Designing a nanobody against a RelE/ParE family toxin

Target, a type II toxin-antitoxin system toxin from unclassified Candidatus Altiarchaeales, possibly a single domain: MFTIIPGPGAKKFLKNLNKKIRERILNKIRGLSENPRPIGSIKVVGEKDTYRIRIGDYRVLYEIYYDREIILVAKIDRRDRIYG

Starting nanobody: QVQLQESGGGLVQPGGSLRLSCTASESLWNLNAMGWYRQISGKERELVARIKWGSGSTDYSDSVKGRFTITRDNTKNTVYLQMNSLKRGDTAVYYCNAQTTEKGRKYDIWGQGTQVTVSS

Predicted starting complex, target first:
Amino acid sequence: MFTIIPGPGAKKFLKNLNKKIRERILNKIRGLSENPRPIGSIKVVGEKDTYRIRIGDYRVLYEIYYDREIILVAKIDRRDRIYG
Amino acid sequence: QVQLQESGGGLVQPGGSLRLSCTASESLWNLNAMGWYRQISGKERELVARIKWGSGSTDYSDSVKGRFTITRDNTKNTVYLQMNSLKRGDTAVYYCNAQTTEKGRKYDIWGQGTQVTVSS
């Protein structure tokens, strides 16, 4: 079972969201502990064991450290929505 | 520092109902489960009900099965215990619990407890 380690930017990003959205994203992230590569995760090309998942309008970038059973959540951001 | 805030305890007659709620003061990244334990006077703290946060699967002590229901709000860091058909033997201090992981080690966060008294 993997331990989730939030990076400082990811932690700050979630703190600035309303509670309902924050908990929705966190529930998806918590699922990575049992299944680090869920359906819909996409491997980031050129990065070792780095993946992203989507939750609504948001993306989560994370790195899997299999040897230590750790998942580092490196970044969370809002998907680019360019409609004026 | 994460704190658990319980509410909903009180005095009720046998056969009555109460609903407990518990909210974590901030979001937990490694939340494995939440639930309630109780301490009946003169006894050790015992599990009442627990819900695994990922799967939603529940675990109940035999003494409360069919009478108590644990649920959660996936959009909040809140868990609920509906207590029906209360008996005098359910009188106890009820403690909210959250099971988390830090540095690969499991640990528990406890609430301050709320008194439930079933008395005729």
């Amino acid at each position: 079972m993997f331990t989730i380690i939030p990076g400082p930017g990811a932690k700050k990003f979630l703190k600035n969201l309303n509670k309902k959205i924050r908990e929705r994203i966190l529930n998806k992230i918590r699922g990575l502990s049992e299944n680090p590569r869920p359906i819909g995760s996409i491997k980031v090309v050129g990065e070792k064991d780095t993946y992203r998942i989507r939750i609504g309008d948001y993306r989560v970038l994370y790195e899997i450290y299999y040897d230590r059973e750790i998942i580092l959540v490196a970044k969370i951001d809002r998907r680019d929505r360019i409609y004026g | 520092q994460v704190q658990l805030q319980e509410s909903g305890g009180g005095l009720v007659q046998p056969g009555g109902s109460l609903r407990l709620s518990c909210t974590a003061s901030e979001s937990l990244w490694n939340l494995n489960a939440m639930g309630w334990y109780r301490q009946i006077s003169g006894k050790e703290r015992e599990l009442v009900a627990r819900i695994k946060w990922g799967s939603g699967s529940t675990d109940y002590s035999d003494s409360v099965k069919g009478r108590f229901t644990i649920t959660r709000d996936n959009t909040k860091n809140t868990v609920y215990l509906q207590m029906n058909s209360l008996k005098r033997g359910d009188t106890a201090v009820y403690y909210c619990n959250a099971q988390t992981t830090e540095k690969g080690r499991k640990y528990d966060i406890w609430g301050q407890g709320t008194q439930v008294t079933v008395s005729s």

The site spans target helix residues between Ala10 and Glu34, strand residues including Thr3, Ile4 and Val73, and the N-terminal Met1. All structures and outcomes here are computed, and none comes from an experiment. Nanobody numbering is sequential, and residues are the nanobody's unless assigned to the target. Each mutant is built on the running best and compared with it.

1. Problem: The starting design has no reliable pose, so its contacts are unknown. What follows from threonine in place of Ser27 and leucine in place of Trp29, both in CDR1? Solution: Predicted affinity is lower. The pose remains unsettled, so contacts cannot say why.

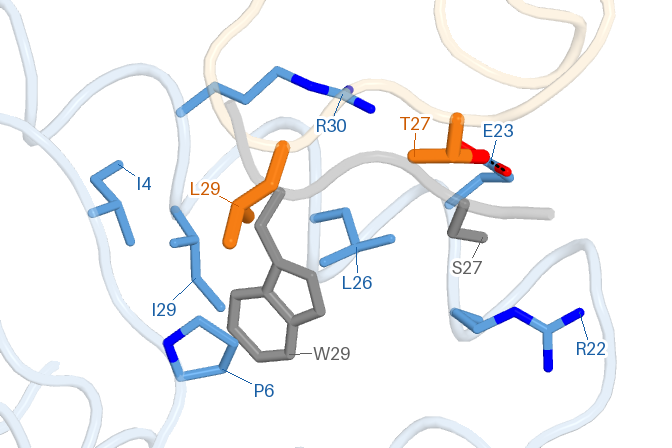
Thr27 and Leu29 near target Ile4, Leu26 and Arg30, with old side chains gray, new ones orange and target residues blue. Each close-up shows one of several predicted models, with close polar atoms joined by dashes; the discussion ignores those that don't recur across predictions.

2. Problem: What about tyrosine in place of Leu28 and, in CDR2, alanine in place of Gly54? Solution: The pair is predicted to strengthen binding and becomes the running best. A pose emerges, with Tyr28's backbone hydrogen-bonding to target Arg30 and Ala54 grazing target Arg30 and Gly31. Either substitution might steady its loop.

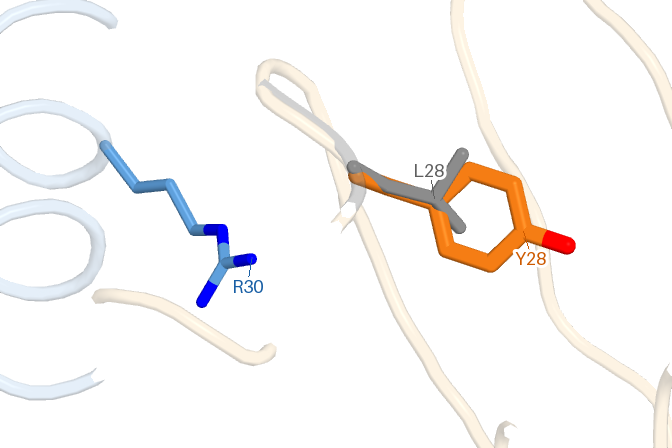
Tyrosine replacing Leu28, beside target Arg30.

3. Problem: Trp29 now lies against a largely hydrophobic target patch including Ile4, Pro6, Leu14, Leu26, Ile29 and Val73. How does methionine fare there, with tryptophan in place of Tyr28 and histidine in place of Ala54? Solution: Predicted affinity is far lower, and no dependable pose remains. Methionine may cover the patch poorly, though all three substitutions are suspects.

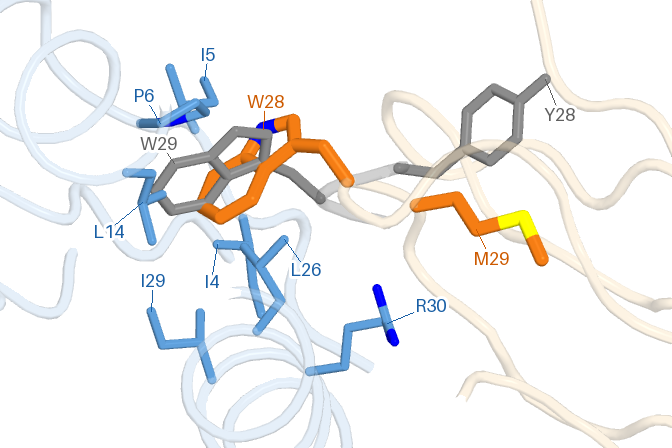
Met29 and Trp28 near target Ile4, Leu26 and Arg30.

4. Problem: Ser27 hydrogen-bonds to target Arg22 and Glu23, while Asn30 rests on target Ile4 and bonds to its backbone. What do glycine in place of Ser27 and glutamine in place of Asn30 do? Solution: They are predicted to weaken binding greatly, leaving the pose uncertain. Glycine lacks the hydroxyl, and glutamine's longer reach may misplace the amide.

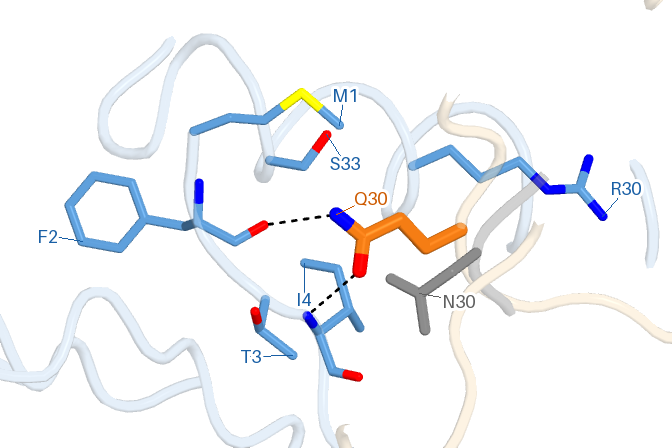
Glutamine replacing Asn30, near target Thr3 and Ile4.

5. Problem: Does aspartate in place of Asn30 suit target Ile4, alongside threonine in place of Ser57, a CDR2 residue without steady contact? Solution: Predicted affinity falls sharply, and no pose is convincing. Aspartate keeps asparagine's shape but cannot donate a side-chain hydrogen bond, which the target backbone may require.

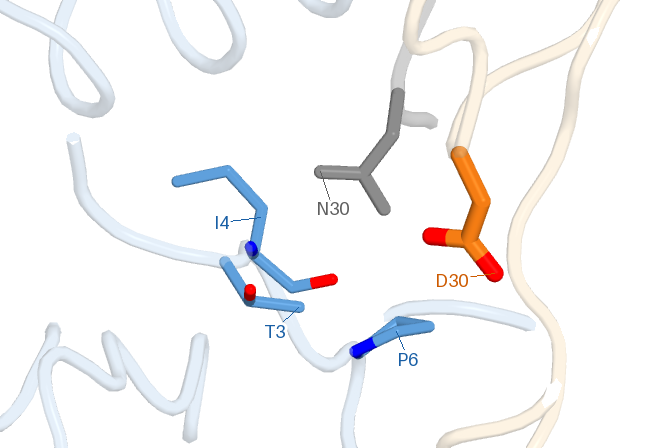
Aspartate replacing Asn30, near target Thr3, Ile4 and Pro6.

6. Problem: Tyr28 and Leu31 contact target Arg30, and Ser55 brushes target Glu34. What if they become methionine, proline and glycine, respectively? Solution: The trio is predicted to weaken binding severely. With the pose unresolved, one guess is that proline distorts CDR1.

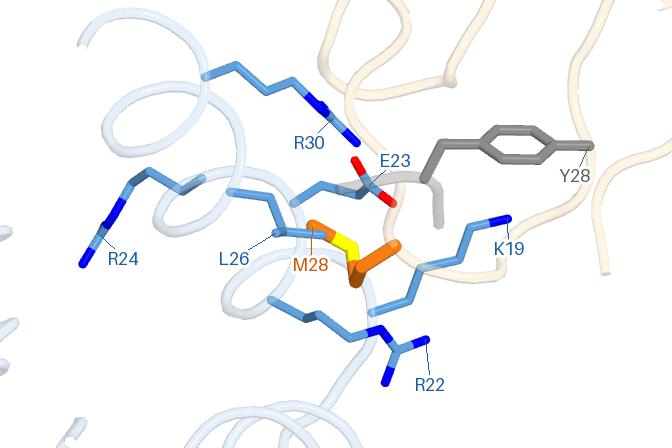
Methionine replacing Tyr28, overlaid on the earlier pose near target Glu23 and Arg30.

7. Problem: At two of those same contacts, how do arginine in place of Tyr28 and tryptophan in place of Ser55 fare? Solution: Predicted affinity is much lower, with no trustworthy pose. Arginine may repel target Arg30, or tryptophan may crowd the interface's edge.

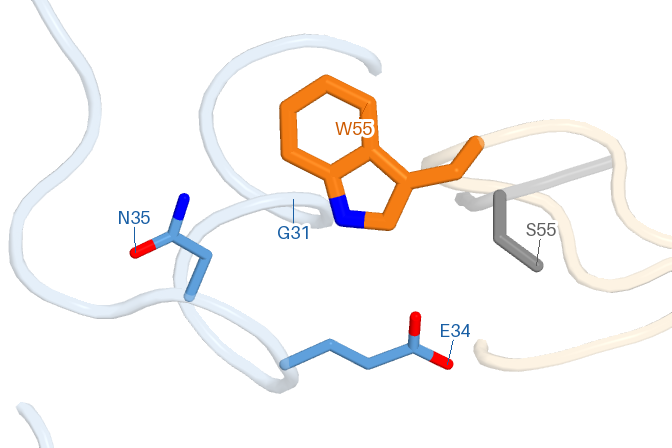
Tryptophan replacing Ser55, near target Gly31, Glu34 and Asn35.

8. Problem: Asn32 in CDR1 has no steady contact, and Thr101 in CDR3 only skims target Thr3. What comes of tyrosine in place of Asn32 and valine in place of Thr101? Solution: Predicted affinity is far higher, making this the running best. Both new residues press against target Met1, and Tyr32 also touches and hydrogen-bonds to target Glu34. Lys52 gains a salt bridge to that glutamate and Trp53 a backbone bond to target Asn27, although a few contacts elsewhere lapse. Burying methionine under nonpolar surface plausibly helps.

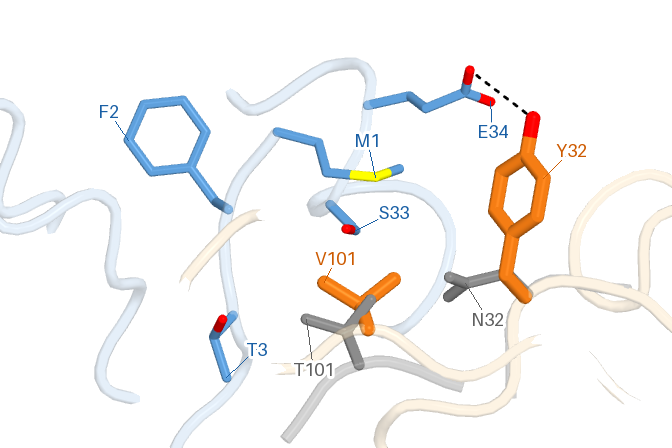
Val101 and Tyr32 near target Met1 and Glu34, with the old binder overlaid on the new pose.

9. Problem: Tyr28 holds target Arg30 through its backbone, and Thr100 has no lasting contact. What results from threonine in place of Tyr28 and isoleucine in place of Thr100? Solution: This mutant is predicted to strengthen binding and is carried forward. Thr28 keeps the bond, so the ring appears dispensable. Ile100 makes no steady contact, while Trp29 regains target Ala10. These small shifts leave the gain largely unexplained.

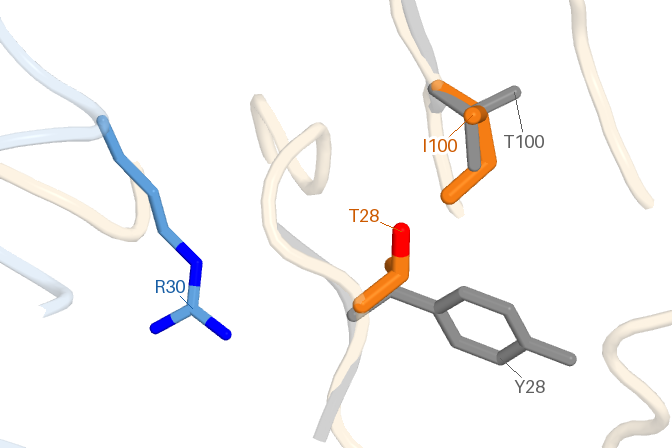
The Thr28 and Ile100 substitutions, with target Arg30.

10. Problem: In CDR3, Lys106 leans on target Met1, while Tyr107 has no steady partner. What happens with proline in place of Lys106 and glutamate in place of Tyr107? Solution: Predicted affinity drops steeply, and the pose becomes unreliable. Glutamate next to Asp108 might unsettle the loop through repulsion.

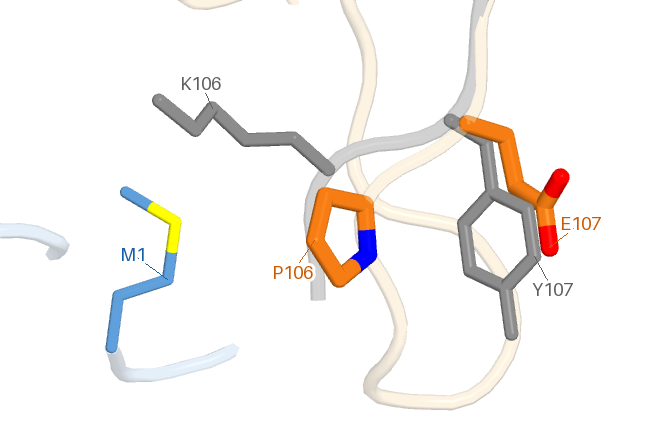
Pro106 and Glu107 overlaid on the earlier pose, with target Met1.

11. Problem: Lys52 pairs with target Glu34, and Trp53 lies on target Arg30 while bonding to target Asn27. How do phenylalanine in place of Lys52 and tyrosine in place of Trp53 compare? Solution: They are predicted to weaken binding markedly, with no firm pose. Phenylalanine cannot form the salt bridge, and tyrosine may cover the arginine less well.

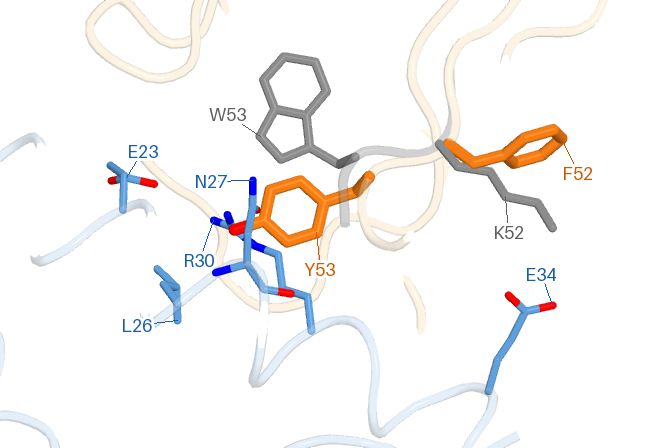
Phe52 and Tyr53 overlaid on the earlier pose near target Asn27, Arg30 and Glu34.

12. Problem: Trp29 covers the hydrophobic patch, and Val101 meets target Met1. What is the effect of asparagine in place of Trp29 and phenylalanine in place of Val101? Solution: Predicted affinity is far lower, and the placement is uncertain. A small polar amide probably suits the patch badly, and phenylalanine may be too bulky.

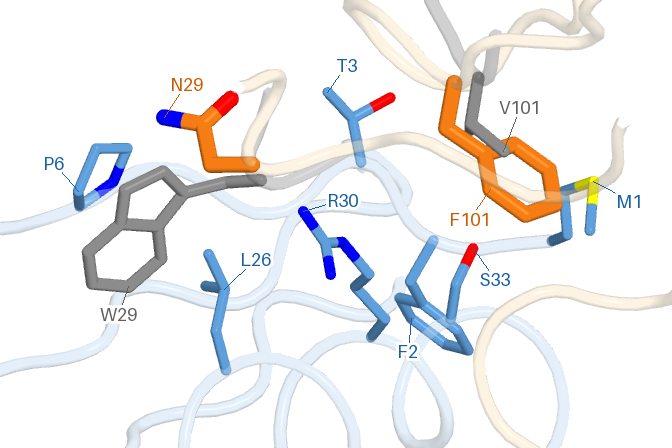
Asn29 and Phe101 overlaid on the earlier pose near target Met1, Pro6 and Leu26.

13. Problem: Tyr32 contacts target Met1 and Glu34, and Gly104's backbone bonds to target Thr3. What about asparagine in place of Tyr32 and proline in place of Gly104? Solution: A large loss of affinity is predicted. Asn32 keeps target Met1 but loses Glu34, probably being too short, and Pro104, with no backbone NH, makes no steady contact. A new salt bridge from Lys103 to target Glu69 does not compensate.

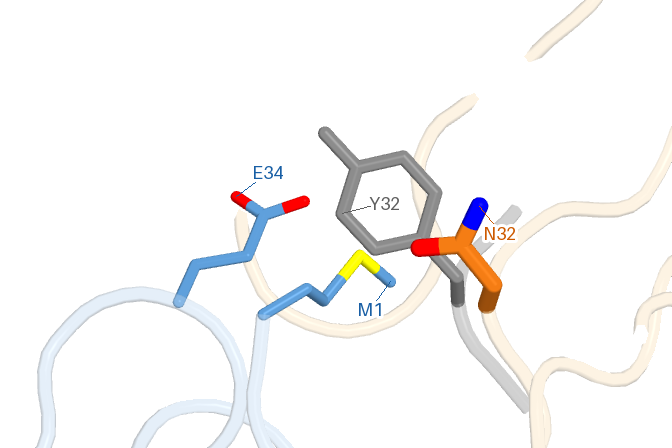
Asparagine replacing Tyr32, near target Met1 and Glu34.

14. Problem: Lys106 still touches target Met1, while Tyr107 and Asp108 lack steady contacts. What if they become proline, glutamate and asparagine, respectively? Solution: Predicted affinity is higher, and this becomes the running best. Pro106 sits against target Met1, and Gly104 gains a backbone-to-backbone bond with it. Only Asn108 separates this from mutant 10, so it makes the difference in this setting. Since neither it nor Glu107 steadily touches the target, it may act by relieving repulsion within the loop.

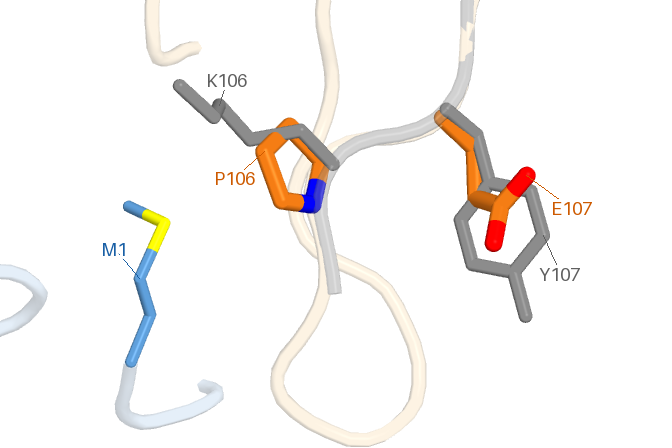
Pro106 and Glu107, with target Met1.

15. Problem: Thr28's backbone bonds to target Arg30, and Val101 nestles against target Met1 and Thr3. How do leucine in place of Thr28 and serine in place of Val101 fare? Solution: Together they are predicted to weaken binding substantially. Leu28 keeps the bond, but Ser101 only grazes the target's first three residues, and Trp29 and Asn30 lose target Ile4. Serine may be too small and polar to support this region.

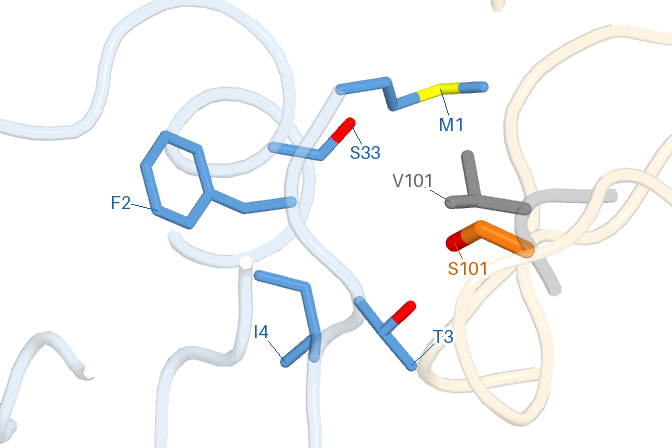
Serine replacing Val101, near target Met1, Phe2 and Thr3.

16. Problem: Ala54 now bonds to target Asn27 through its backbone and touches target Arg30, while Pro106 meets target Met1. What follows from glycine in place of Ala54 and lysine in place of Pro106? Solution: Predicted affinity is much lower. Lys106 keeps its partner, but Gly54 makes only glancing contacts. Asn74 gains a bond to target Asn27, while Asn30 loses target Ile4 and Val101 loses target Thr3. Both reversions add flexibility, which may loosen the fit.

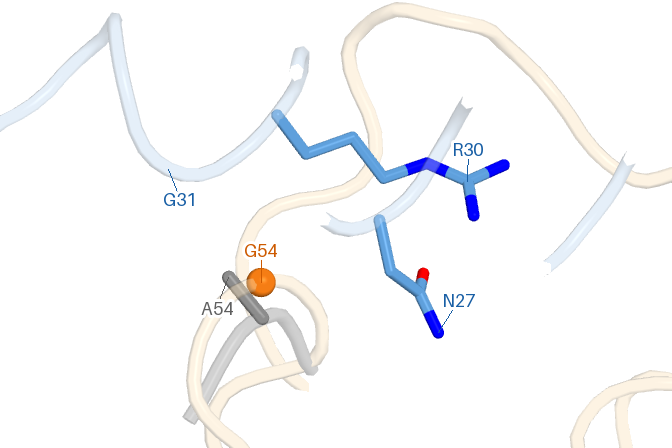
Glycine replacing Ala54, near target Asn27, Arg30 and Gly31.

17. Problem: Trp29 occupies the hydrophobic patch, and Lys103's backbone bonds to target Thr3. What do valine in place of Trp29 and arginine in place of Lys103 bring? Solution: They are predicted to weaken binding heavily, and no credible pose survives. Arginine could offer the same backbone bond, so valine's small size is the likelier, though unproven, cause.

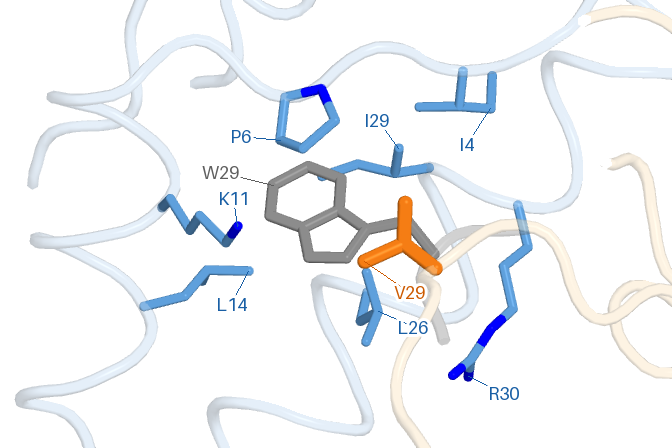
Valine replacing Trp29, overlaid on the earlier pose near target Ile4, Leu14 and Leu26.

Mutant 14 is the overall best, with a confidently modelled interface and far higher predicted affinity than the start. It carries Thr28, Tyr32, Ala54, Ile100, Val101, Pro106, Glu107 and Asn108.

Final sequence: QVQLQESGGGLVQPGGSLRLSCTASESTWNLYAMGWYRQISGKERELVARIKWASGSTDYSDSVKGRFTITRDNTKNTVYLQMNSLKRGDTAVYYCNAQIVEKGRPENIWGQGTQVTVSS

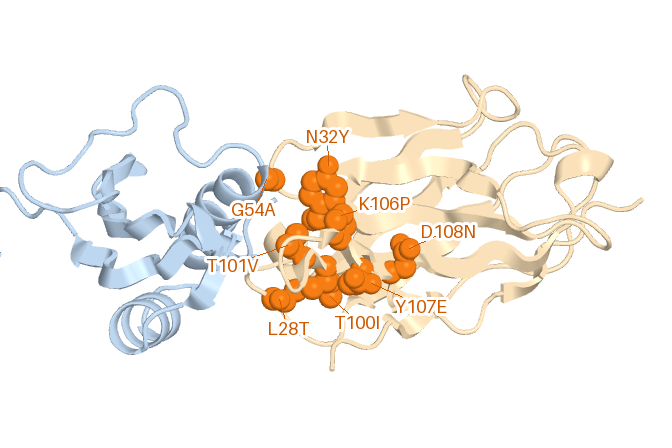
The final complex, target pale blue and binder pale orange, with side chains that differ from the start as orange spheres.

The predictions favor a large aromatic at position 29, spread across the target's hydrophobic patch, and a short amide at 30 for the backbone of target Ile4. Around target Arg30, they favor hydrogen bonds from Ser27 and the backbone at 28, with packing from Leu31, Trp53 and Ala54. Target Glu34 is served by Lys52's charge and Tyr32's reach. Target Met1 suits the nonpolar surfaces of Tyr32, Val101 and Pro106, while the backbones of Lys103 and Gly104 hold target Thr3.

The predictions disfavor smaller side chains at 29, glutamine or aspartate at 30, losing the charge at 52, serine or phenylalanine at 101, and proline at 31 or 104. Those warnings are inferred from combined substitutions. The clearest is to avoid keeping Asp108 beside Pro106 and Glu107.